# A minibinder against an SLH domain-containing protein from Actinotalea

The binder covered a largely loop-built surface of this Actinotalea protein: an arginine-rich stretch and, beside it, a patch presenting tryptophan and proline. All structures and binding effects here were computed, and experiments might show otherwise.

Target sequence: MDLTAPARPPAARTGLVDVPPGHRFAPEIAWLARLGLLDVRPDRTFGPLQPVERAELARALFRYAGADDVAAPSLGMVADDVSAAHPFAQEIGWAVRHRLVLVHADGSFRPSRPARRQELVLALHRAIGSPAPAGRAPFHDVQDWHPSVEAIAWAAGAGVVRGMPDGTFRPSQPVTRQALAVLLRRFDELA

Starting binder: MSEKFKELAREYKILKKKKGANIKIEDFYKAFNKIRKKHGIDLLFDDDKEFQEFLKKFLKSLE

Modelled complex:
């Protein structure tokens, strides 16, 4: 058992003008930013409340995995609206091929649409091998027939997601950049 | 792929015969989830409307 897990990034120091040391999620944001999983703006802002686009989620997961995709897909292989000219075509193709971020039923990926909370937890659930959840999803806005119910239940039981004070998960709510940092950091602590 | 959609079509025909006009969208989701898990189908729907449009096109294609 490894009791000497790698040291966390220094607490609260981000170098980001909109993430001061006292920011509630400064440690997670600093960790994510140091790994380069999301781009920092030229003015050194992070945009903690800004939605993460689906293409950005794919790239964050690609980089987090340390992926080295030498068999990257070419023109149109993964989705009708993602060509080889897309800046993140390689990362999107990798994420789709590994079944982490899904293509819509109409064949589109929708790279600029905000990623949703259910999509993030599905990706993390699949990244760890889709373990059976320990119990039901403990959120009153997540029905037993929800397409991501197993991933949501797993994420809650594993401590990756804690839900809102009102007992909701909000599966269709956009993932903010700070939420990505928090959930991915918690996921990383499981591995 | 064709075989997994034939199985889905069979499940929906059984469901329609059993419930008739009382079918609810949750019934279709439950059947879809059962087949999706069994065969690893990776289709994303942004909302119930997109799921219903998929169902409409899918069921029509079986006629």
């Amino acid at each position: 058992m490894d009791l000497t897990a790698p040291a966390r990034p220094p607490a609260a120091r981000t170098g980001l003008v909109d993430v001061p040391p006292g920011h509630r999620f400064a440690p997670e944001i600093a960790w994510l930013a140091r790994l380069g999983l999301l781009d920092v703006r030229p003015d050194r802002t992070f945009g903690p409340l800004q939605p993460v686009e689906r293409a950005e989620l794919a790239r964050a997961l690609f980089r987090y995995a340390g992926a080295d995709d030498v068999a990257a897909p070419s023109l149109g292989m993964v989705a009708d609206d993602v060509s080889a000219a897309h800046p993140f075509a390689q990362e999107i193709g990798w994420a789709v091929r590994h079944r982490l971020v899904l293509v819509h039923a109409d064949g589109s990926f929708r790279p600029s649409r905000p990623a949703r909370r259910q999509e993030l937890v599905l990706a993390l659930h699949r990244a760890i091998g889709s373990p059976a959840p320990a119990g039901r999803a403990p959120f009153h806005d997540v029905q037993d027939w929800h397409p991501s119910v197993e991933a949501i239940a797993w994420a809650a039981g594993a401590g990756v997601v804690r839900g809102m004070p009102d007992g909701t998960f909000r599966p269709s709510q956009p993932v903010t950049r700070q939420a990505l940092a928090v959930l991915l950091r918690r996921f990383d602590e499981l591995a | 792929m064709s075989e997994k959609f034939k199985e889905l079509a069979r499940e929906y025909k059984i469901l329609k015969k059993k419930k008739g006009a009382n079918i609810k969208i949750e019934d279709f989701y439950k059947a879809f989830n059962k087949i999706r898990k069994k065969h690893g189908i990776d289709l994303l729907f942004d909302d119930d409307k997109e799921f219903q449009e998929f169902l409409k096109k899918f069921l029509k294609s079986l006629e």

In the starting model, the binder's second helix lay against target W145, P147 and E150. The following loop ran along target L102 to A105, with acidic side chains reaching toward the arginines. Each mutant was built on the running best and compared with it.

## The binder's loop

L44A in the binder was predicted to be on par with the running best, and was not kept. Loop residue L44 had touched target H104 and made backbone hydrogen bonds with V103 and A105. Alanine lost the A105 bond but held the rest and touched L102, suggesting that a large side chain was unnecessary.

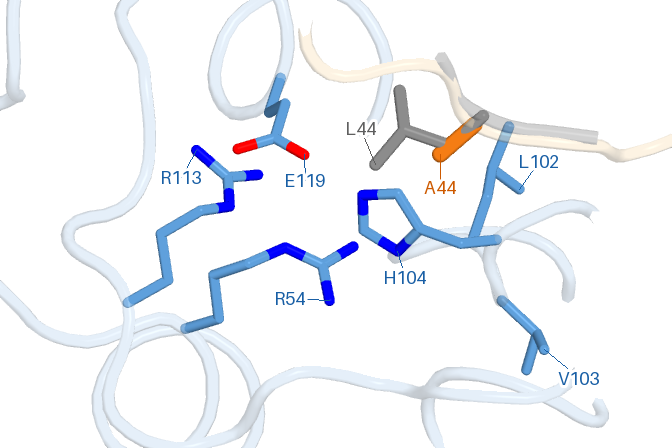
L44A near target L102, V103 and H104, with the old side chain gray, the new one orange and target residues blue. These views use one predicted model apiece and draw its polar contacts as dashes; the text counts only contacts that most of the models share.

Following D46L, the binder was expected to bind less tightly, and the substitution was dropped. The loop aspartate had formed salt bridges with target R110 and R113 and hydrogen-bonded to H104. Leucine can do neither, which may explain why this mutant could not be placed reliably.

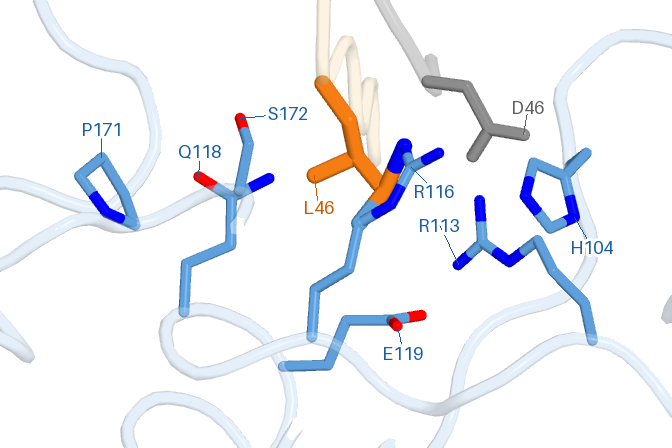
D46L with target H104, R113, R116 and E119.

## The second and third helices

From what the model said, E26L likely diminished binding greatly. Binder E26, in the second helix, had rested against target W145. Leucine might seem a natural partner for tryptophan, yet no dependable bound arrangement emerged, and glutamate stayed.

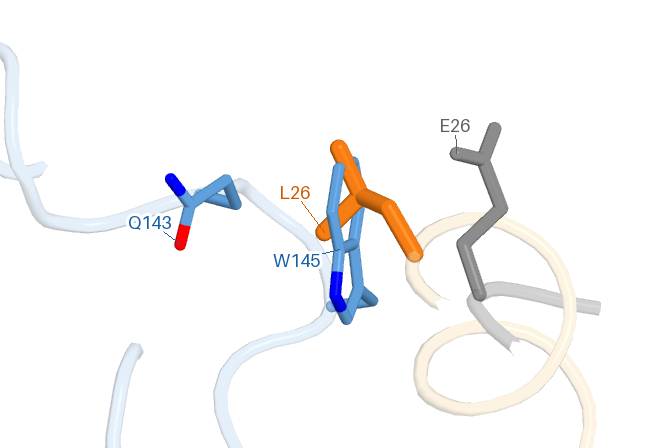
E26L overlaid on the earlier design's pose, near target Q143 and W145.

In silico, E26R lowered affinity, and it too was discarded. The placement was again uncertain, so it was unclear whether arginine could take over the contact with target W145.

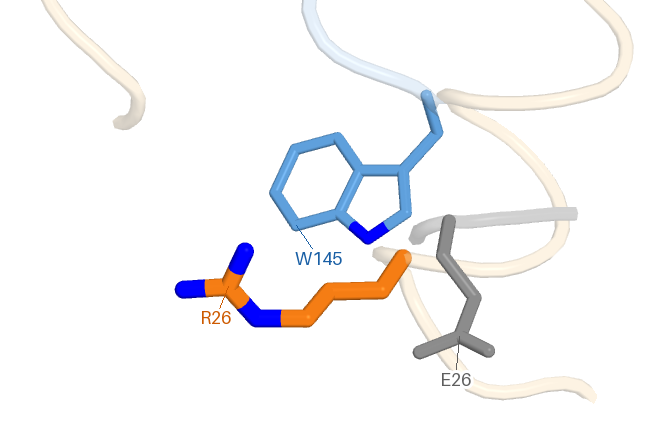
E26R beside target W145.

F58L made a likely better binder and became the running best. Neither side chain at this third-helix position touched the target steadily, so contacts did not explain the gain. Leucine may have suited the binder's own fold.

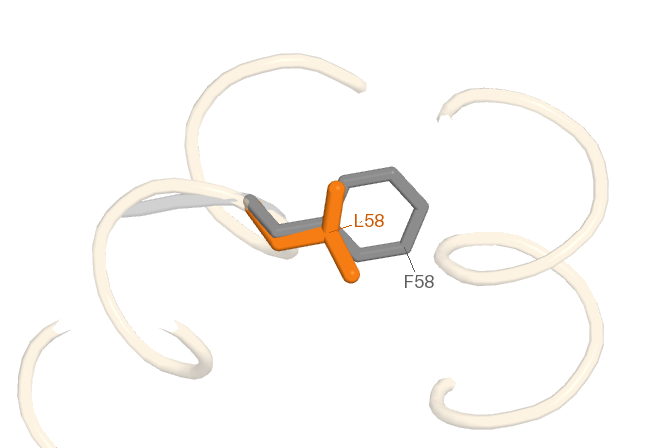
F58L, with no target residue close enough to draw.

## Contacts across the interface

Following R36L/E50Y, predicted binding was far weaker, and the pair was dropped. Binder R36, in the second helix, had hydrogen-bonded to the backbone of target P147, while E50, in the third, had formed a salt bridge with R110. Leucine cannot donate that bond and tyrosine lacks the charge, but the mutant had no trustworthy pose and neither substitution could be singled out.

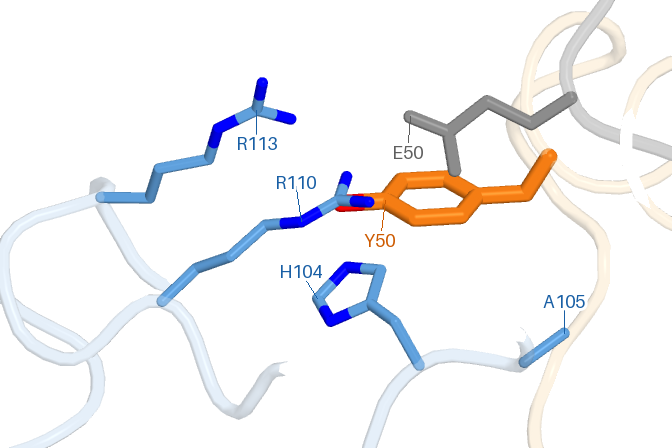
E50Y overlaid on the earlier design's pose, near target H104, A105, R110 and R113.

According to the model, E26K/L43M likely had no effect on binding, and the running best stood. Lysine still lay against target W145, and methionine, in the loop, touched A105 as leucine had. A negative charge at binder position 26 therefore seemed dispensable, at least in this pairing.

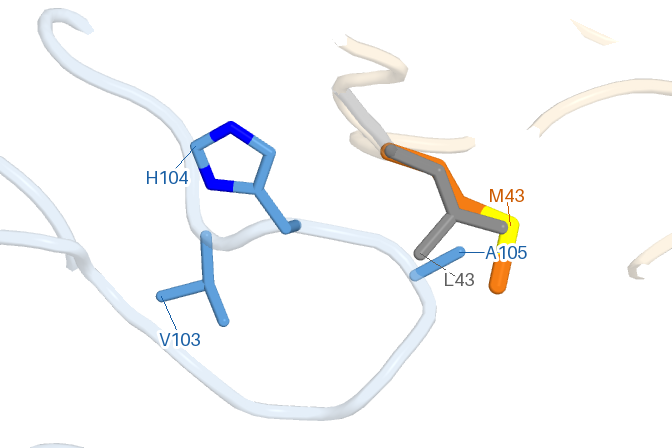
L43M beside target V103, H104 and A105.

In silico, E26Q/Y29T lowered affinity sharply and was set aside. Glutamine retained the contact with target W145. Binder Y29, in the second helix, had spanned W145 and P147, whereas threonine reached only W145. Losing the ring's broad surface was a plausible cause, though E26Q may have contributed.

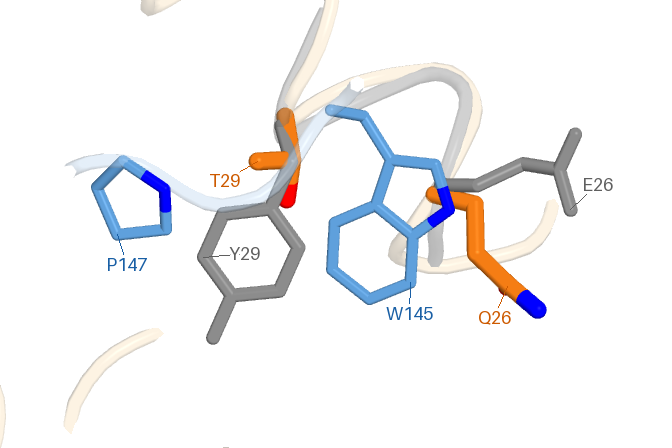
E26Q/Y29T with target W145 and P147.

E26R/L43V gave a likely poorer binder and was not kept. Arginine and valine still met target W145 and A105, respectively. Binder R36 lost its hydrogen bond to P147, although D46 gained a salt bridge with R116. Since E26R alone had also been predicted to hurt, valine could not be blamed.

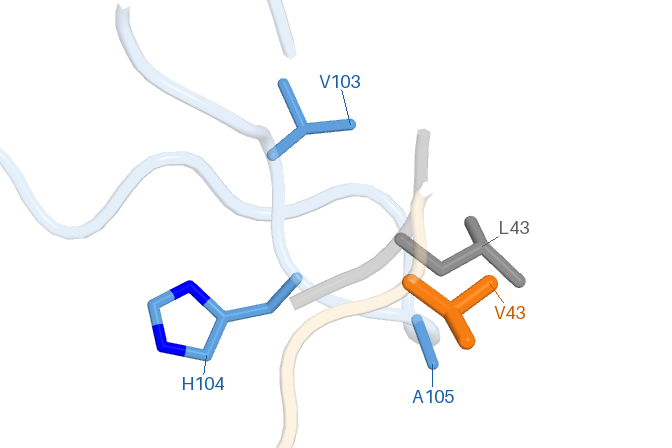
L43V beside target V103, H104 and A105.

## Along the second helix and loop

Following F28L, the binder was predicted to bind more tightly, and this became the running best. Position 28, in the second helix, had no lasting target contact before or after. However, binder R36 now leaned on target P147 and no longer sat near the like-charged R126. A small adjustment of the helix may have eased that repulsion.

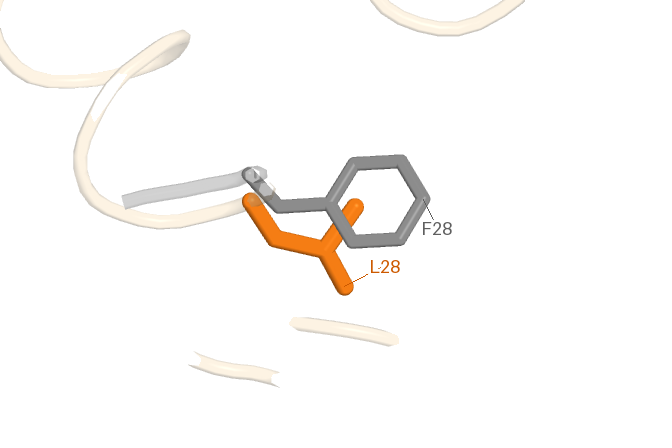
F28L, with no target residue within drawing range.

The model suggested that L44V left binding unchanged, so leucine stayed. Valine touched target L102 and H104 and kept the backbone bond to V103, while losing the A105 bond and a contact with E119. As with alanine, the backbone pairing with V103 seemed to matter more than side-chain size.

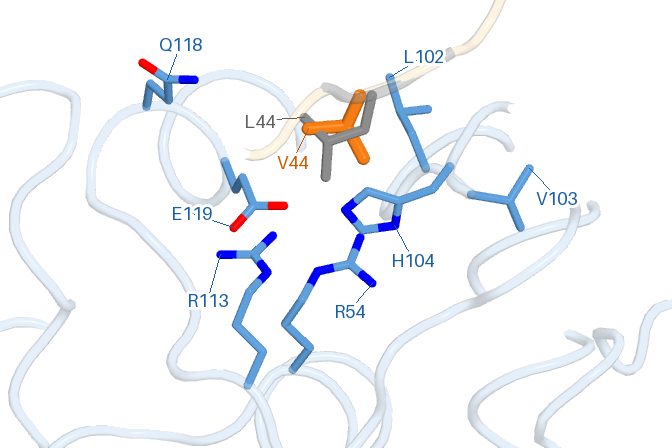
L44V among target L102, V103, H104 and E119.

In silico, Y29W/S61E raised affinity and became the running best. Tryptophan lay against target W145 and P147, as tyrosine had, and its larger ring may have covered them more fully. Position 61, in the third helix, made no steady target contact as either residue. The substitutions were not tested separately, so the credit belonged to the pair.

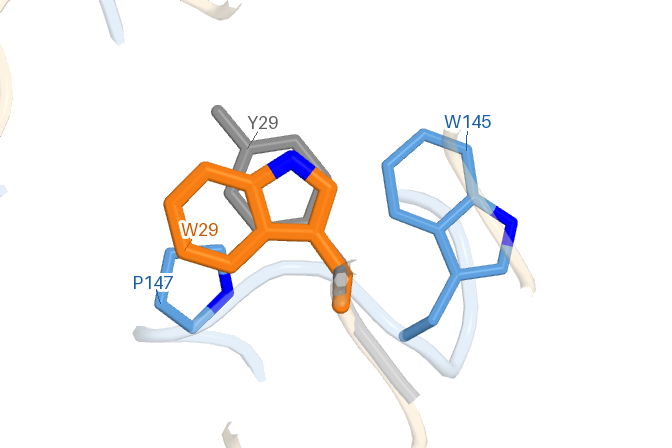
Y29W against target W145 and P147.

## Charged side chains and the tryptophan patch

D46N yielded a likely poorer binder and was discarded. Asparagine resembles aspartate in shape but is neutral. It hydrogen-bonded to target R116, yet lost the salt bridges with R110 and R113 and the bond to H104. Together with D46L, this suggested that the site wanted negative charge.

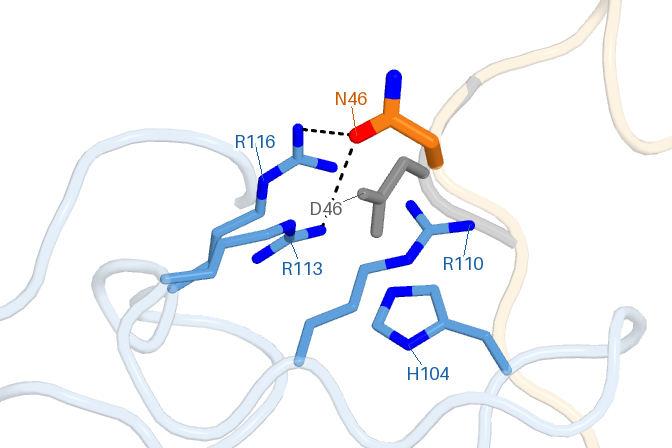
D46N among target H104, R110, R113 and R116.

Following K37N, weaker binding was expected, and lysine was retained. From the second helix, binder K37 had formed a salt bridge with target E150. The shorter, uncharged asparagine found no steady partner, which probably accounted for the loss.

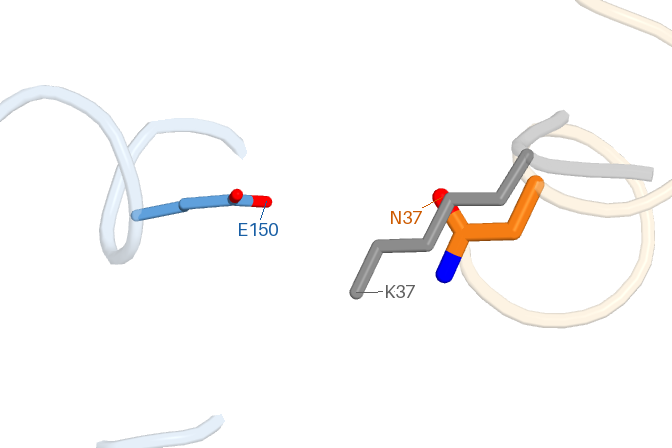
K37N near target E150.

From what the model said, R36W/E50N likely diminished binding severely, and it was dropped. Tryptophan still touched target P147 but lost the hydrogen bond to its backbone. Asparagine traded the R110 salt bridge for a hydrogen bond to D106, and binder N33 lost its bond to the W145 backbone. New contacts, including binder W29 with target H146, apparently did not compensate. As with R36L/E50Y, either position could have been responsible.

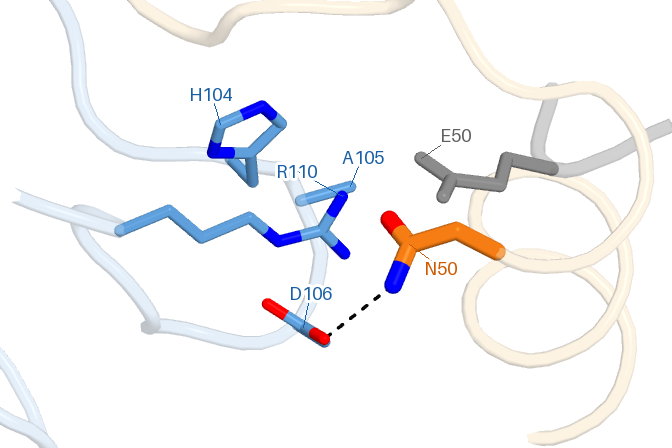
E50N near target H104, A105, D106 and R110.

In silico, I25V/E26M lowered affinity and was not adopted. Binder I25, in the second helix, had only grazed target W145, and valine lost that contact, while methionine kept the one E26 had made. Binder D46 also came near the like-charged target E119. These small shifts offered no firm explanation.

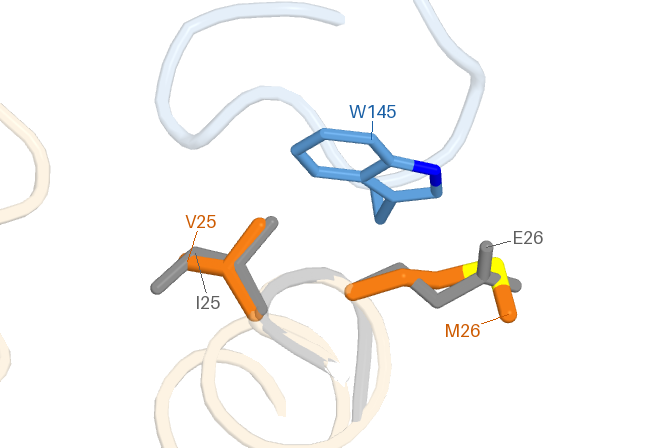
I25V/E26M beside target W145.

## The whole interface

The overall best design carried F28L/Y29W/F58L/S61E. It was predicted to bind far better than the starting binder, with a confidently modelled interface, although only position 29 among those changed touched the target steadily.

Final binder: MSEKFKELAREYKILKKKKGANIKIEDLWKAFNKIRKKHGIDLLFDDDKEFQEFLKKLLKELE

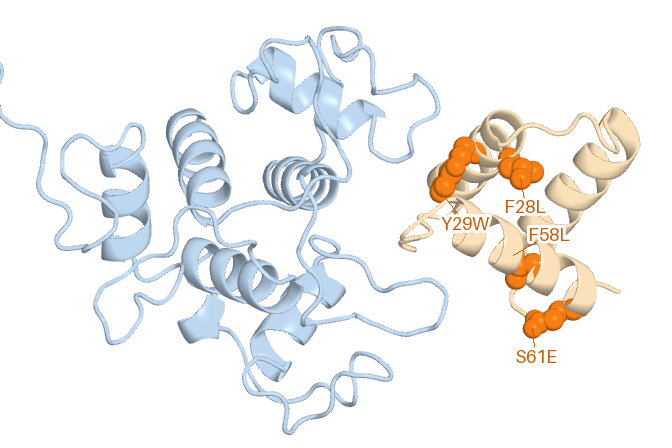
The final complex, with the target pale blue, the binder pale orange and side chains that differ from the start shown as orange spheres.

Against the target's arginines, the predictions favored acidic binder residues. The clearest case was D46, facing R110 and R113, where both neutral replacements fared worse. D42, never varied, paired with R99 and R126. Lysine at binder position 37 was favored opposite target E150. Replacing R36 and E50 together was best avoided, since they supplied the bond to the P147 backbone and a salt bridge with R110.

Over target W145 and P147, the predictions favored a large aromatic at binder position 29, supported by K30 and N33, though position 29 was only changed in pairs. Glutamate was the safest choice at position 26: lysine was tolerated alongside L43M, but leucine and arginine were disfavored for reasons the contacts left unclear. Position 44 accepted smaller nonpolar side chains, with its backbone still paired to target V103. Away from the contact surface, the predictions preferred leucine to phenylalanine at binder positions 28 and 58.